Client: How does a binder grip a site where greasy side chains lie among negatively charged ones? My target is a GCN5-related N-acetyltransferase from Brachyspira.

Target sequence: MCFSNNDFEIKKAQLEDLEEISSLAKRIYLKYNSSLDTDEGINNILTFINHDNILIRTYIDGSLILKAIKNNTIIGFIEIRNYNHISLLFIDDKYFRLGIAKKLFEQVKDMMPSDKYSVNSSDYAIEFYKKLGFVAVYDNIKVENGVHFHPMIF

Starting minibinder: HILTYKEQLKEQIKALIRDIVVRLKYNKEYVEVFSDINQELMENDRIDEEIANEYMDAIQADPEVSEETKEIIEELKEVIKEFEEEN

In silico complex, binder last:
């Protein structure tokens, strides 16, 4: 079903966007993705998505962040590390099921063509990544530093 | 894997740049100076010391930049000099 009022733009994130991006990531992670993570794991993810660490990854470590924008508000974003690994993909929950994540990933594929893409999915997001075309690499969940994830490839 | 001395200097440059960038995060133009130095280092394994020092000198002259940050920038200039001498 096509959503007729769903005008949004995709652009490369700017330095000024990173606090809003961090806030969106924290809200969505805590609400939807954190349920299997230990307190240490939650802290590790919150640290990974804090403003200063996102700043370092984008300006020093070579990550690309694309933002989806509606009415001058960031409603979703994707971070790609190493040209082919999705390290972050968060959509504002008011805008779920509107194809925003698919459009973000399509733009990544246009900008950074690769034979393969990877992601470490939360338990919550597995079906979301399957709809994007990812498949699980292992039968079992992985746990590292208190964070539960499913490695997947496209 | 044991890092060579040049690789150790490279890692030190990257650590100093990360510290400086967080301290200067309110100023996009300054962040981009250090991002560009890092990119040159990563792509070319070299840094144009004259150009880098010109930009760092201008930042150190800004009275709104803290003295602690200026000291870290001075340390970065010294490590860059030593790194380039290892070529």

Consultant: It has to cover the nonpolar surface while leaving the acids water or polar partners. Your binder lays two helices against the target's Leu55, Ile56, Tyr59 and Ile60, while its Arg18, Lys25 and Lys28 pair with the target's Asp61, Asp52 and Glu16, respectively. All structures and binding effects here are computed, not measured, and may be mistaken.

Client: Call the best design so far the template, and make each mutant from it. What does N38A do, in helix 2?

Consultant: It is predicted to be advantageous and becomes the template. Asn38 hydrogen-bonds to the backbone of target Ile60; alanine gives up that bond but still touches the residue. Elsewhere, binder Lys28 gains contact with target Leu15, while some other packing is lost. A small nonpolar group may simply fit better here.

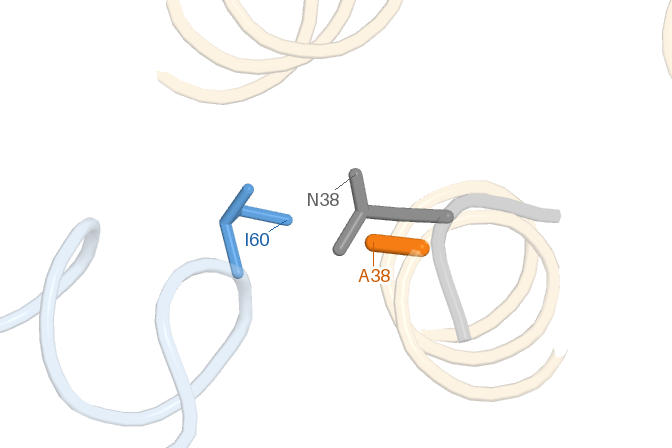
N38A beside target Ile60, with the old side chain gray, the new one orange and the target residue blue. Here and below, any dashes link polar atoms that lie close in one sampled model; the text counts only contacts that most of the models share.

Client: What about A38L?

Consultant: Predicted affinity decreases sharply. Leucine still meets target Ile60, but the binder shifts, separating its Ile17 from Ile60 and breaking the salt bridge between its Lys28 and target Glu16. The extra bulk probably pushes the helices out of place.

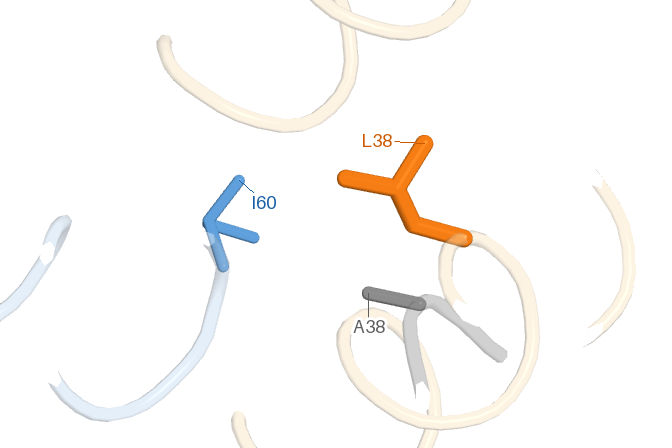
A38L with target Ile60.

Client: And I17W, in helix 1?

Consultant: This mutant is inferior by the score. Tryptophan rests on target Ile60 as isoleucine does. Binder Val21 loses target Leu55, although binder Val31 regains target Leu15. The broad ring may unsettle the neighboring packing.

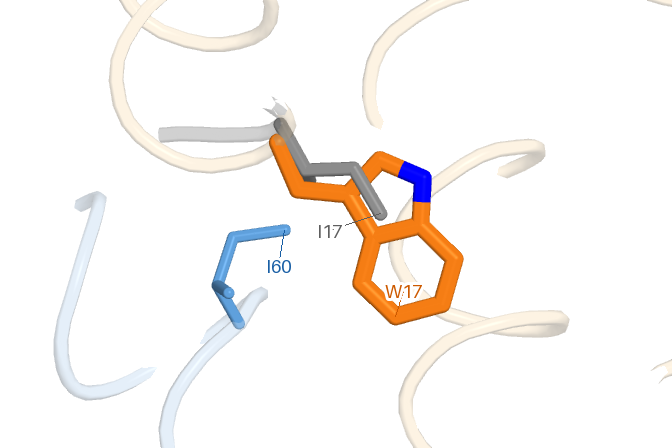
I17W next to target Ile60.

Client: How does F34E fare, in helix 2?

Consultant: It is predicted to be severely damaging. Phe34 only grazes target Ile60, yet the mutant cannot be placed reliably on the target. So slight a contact hardly explains that; perhaps the ring supports the binder's own fold, which a charged glutamate would do poorly.

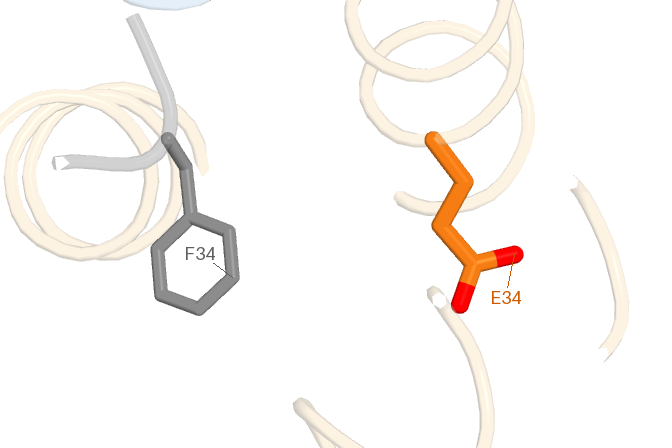
F34E laid onto the template's pose, with no target residue near enough to draw.

Client: What if R18E reverses a charge in helix 1?

Consultant: Predicted affinity is essentially unchanged, so Arg18 stays. Glutamate keeps the packing against target Ile56 and Ile60, but replaces the salt bridge to target Asp61 with a close pair of like charges. Binder Lys14 now pairs with Asp61 and touches Ile60, which plausibly compensates.

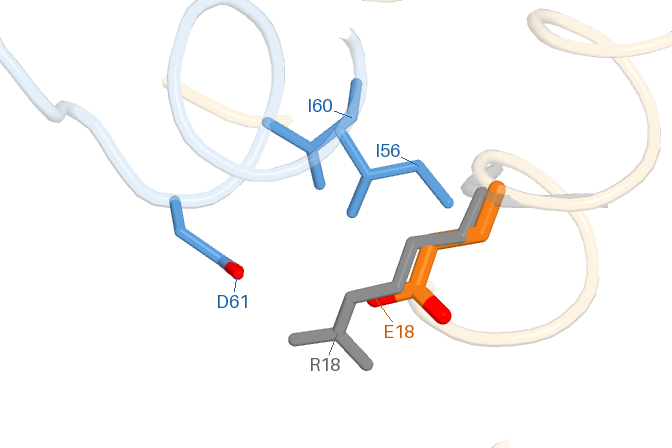
R18E among target Ile56, Ile60 and Asp61.

Client: What comes of M42R, in helix 2?

Consultant: The predicted effect is positive, and the substitution joins N38A in the template. Methionine contacts only target Gly62. Arginine keeps that contact, lies against target Asp61 and hydrogen-bonds to the backbone of target Ile60. Its long reach and hydrogen-donating tip seem suited to a carbonyl at the end of the target's helix.

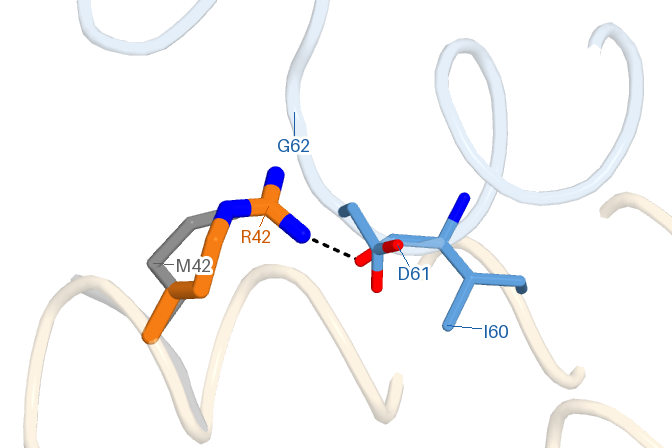
M42R with target Ile60, Asp61 and Gly62.

Client: And A38D?

Consultant: That is far inferior by the score. Aspartate still touches target Ile60, but binder Arg42 loses its backbone hydrogen bond and its contact with target Asp61. Stripping water from a carboxylate to set it against a hydrocarbon side chain is probably costly.

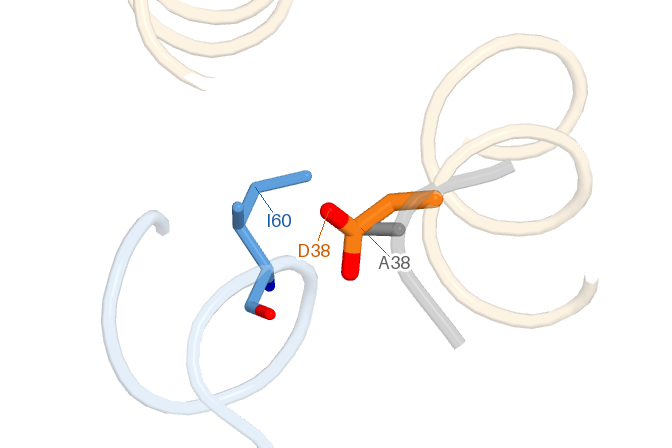
A38D beside target Ile60.

Client: How does A38V compare?

Consultant: The predicted effect is strongly negative. Valine preserves the contact with target Ile60, but binder Lys25, Lys28 and Arg42 lose interactions with target Asp52, Glu16 and Asp61, respectively. With alanine ahead of asparagine, leucine, aspartate and valine, limited room is the likeliest common explanation.

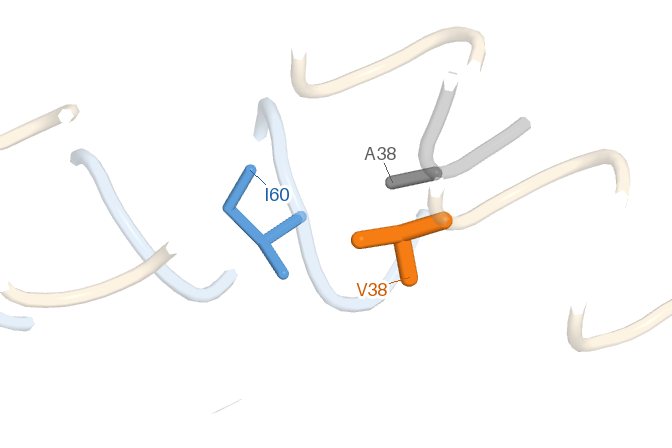
A38V next to target Ile60.

Client: What happens with R42I?

Consultant: Predicted affinity decreases greatly. Isoleucine merely brushes target Ile60, losing arginine's hydrogen bond and its contacts with target Asp61 and Gly62. It has no side-chain donor and is apparently too short to span the gap.

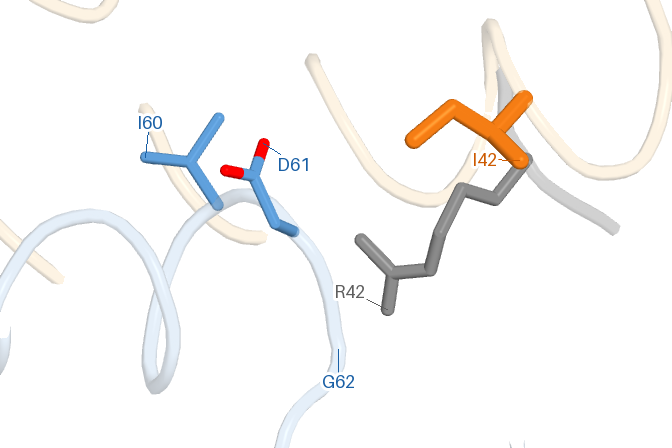
R42I with target Ile60, Asp61 and Gly62.

Client: And K28M, early in helix 2?

Consultant: This substitution is predicted to be very damaging. Methionine lies against target Leu15 just as lysine does, but cannot form the salt bridge to target Glu16. Since the packing survives, the charge appears to be what matters.

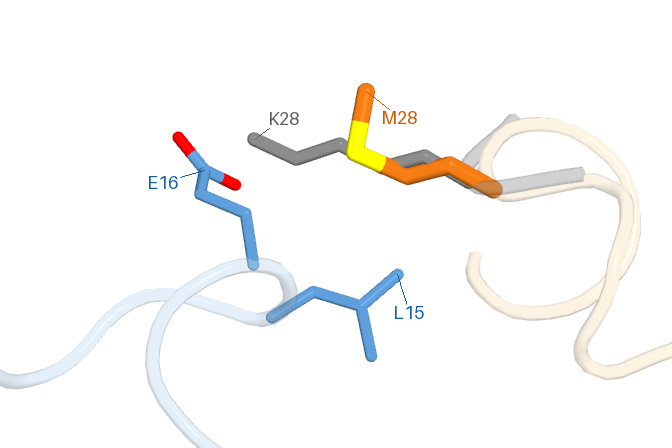
K28M near target Leu15 and Glu16.

Client: Back in helix 1, what does R18L do?

Consultant: By the score, it is much inferior to the template. Leucine retains contact with target Ile56 but forfeits the salt bridge to target Asp61. Binder Val21 and Arg42 also come away from target Ile60 and Gly62, respectively. Unlike in R18E, binder Lys14 supplies no replacement bridge, which may explain the difference, although the template has also changed since then.

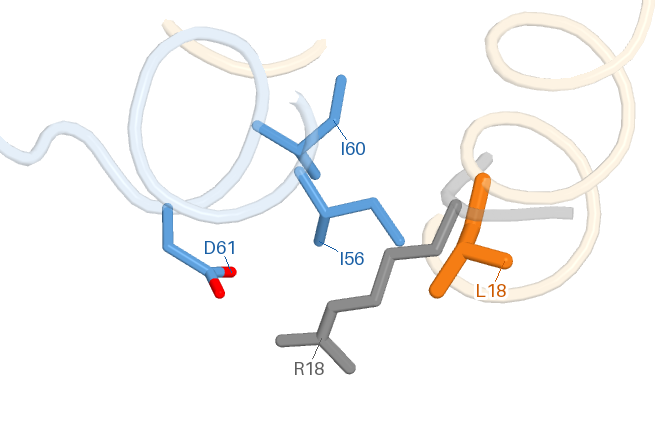
R18L among target Ile56, Ile60 and Asp61.

Client: What about I17M?

Consultant: Predicted affinity increases, and Met17 enters the template. Both side chains rest on target Ile60, and binder Arg42 loses its contact with target Asp61, so the contacts do not explain the gain. Flexible, unbranched methionine may settle more comfortably than isoleucine or bulky tryptophan.

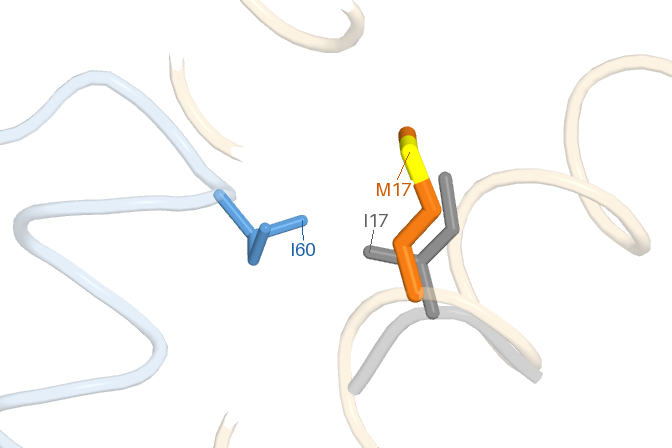
I17M beside target Ile60.

Client: And M17L from there?

Consultant: It is predicted to be tolerated, with no clear gain, so Met17 remains. Leucine also meets target Ile60, and binder Arg42 regains target Asp61. Like methionine, leucine is medium-sized and unbranched at the beta carbon, which may be what this position prefers.

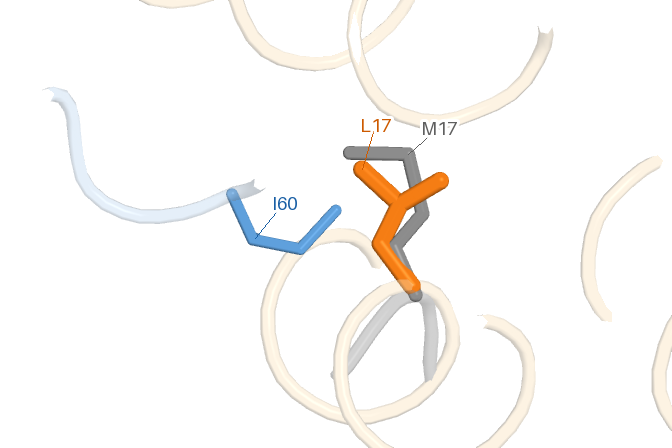
M17L with target Ile60.

Client: How does S35D fare, in helix 2?

Consultant: The predicted effect is roughly neutral, and the template keeps Ser35. Aspartate stays against target Tyr59 but loses serine's hydrogen bond to that residue's backbone, while binder Lys25 picks up target His51. Either the bond contributes little or the new contact offsets its loss.

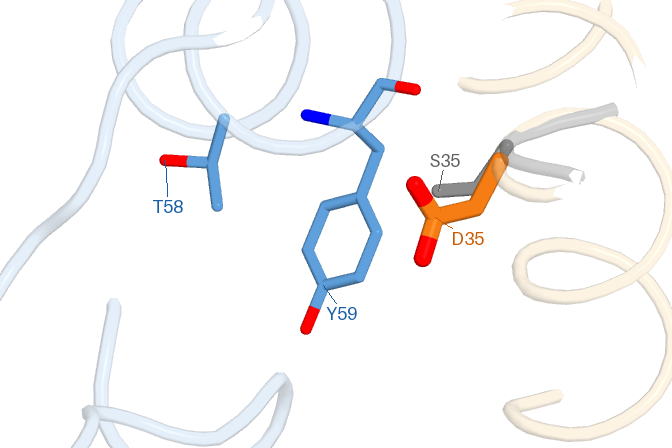
S35D near target Thr58 and Tyr59.

Client: What does V21F do, in helix 1?

Consultant: Predicted affinity decreases steeply. Phenylalanine keeps valine's contacts with target Leu55 and Ile60 and adds target Tyr59, but binder Met17 loses its hold on Ile60. The ring may crowd out its neighbor, so touching more of the target need not mean fitting it better.

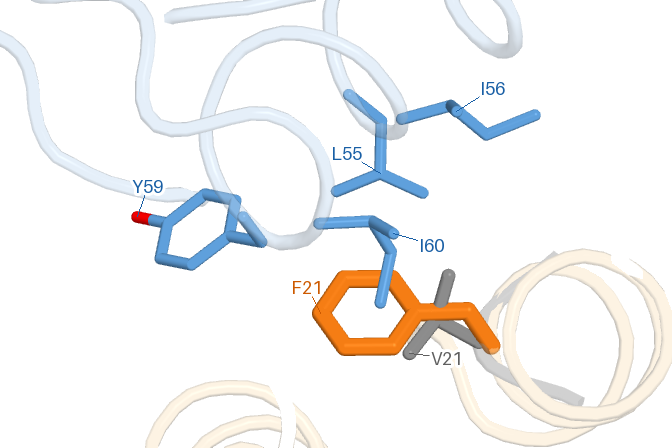
V21F among target Leu55, Ile56, Tyr59 and Ile60.

Client: Which design comes out best overall?

Consultant: The one carrying N38A, M42R and I17M, which is far superior to the starting binder by the score and has a confidently predicted interface.

Final sequence: HILTYKEQLKEQIKALMRDIVVRLKYNKEYVEVFSDIAQELRENDRIDEEIANEYMDAIQADPEVSEETKEIIEELKEVIKEFEEEN

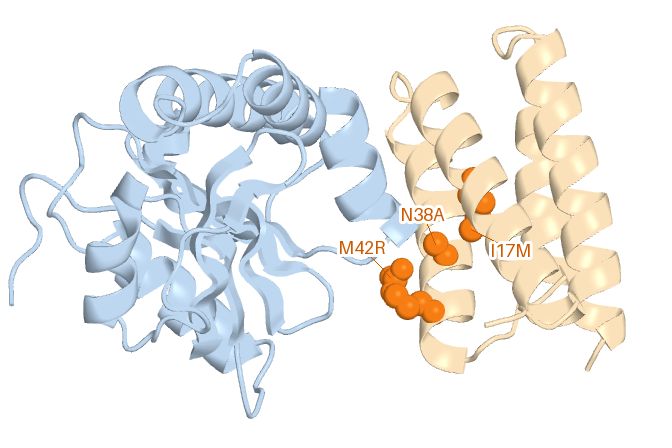
The final complex, with the target pale blue, the binder pale orange and the side chains changed by I17M, N38A and M42R as orange spheres.

Client: So what does this target want from a binder?

Consultant: The predictions favor a close, uncrowded fit around the target's Ile60. On the binder, that means methionine or leucine at 17, compact valine at 21, tiny alanine at 38, and arginine at 42 to reach the target's backbone. Binder Val22 covers target Ile56, while binder Val31, Glu32 and Ser35 lie against target Tyr59, with aspartate also accepted at 35.

Around that patch, they favor positive partners for the target's acids: binder Lys28 for Glu16 and binder Arg18 for Asp61, although Lys14 seems able to stand in there. Binder Lys25 pairs with target Asp52, but no substitution tests its importance.

They argue against larger side chains at binder position 38, aromatic bulk at 17 or 21, and trading Arg18, Lys28 or Arg42 for nonpolar residues. They also favor keeping Phe34 over an acid, however little of the target it touches.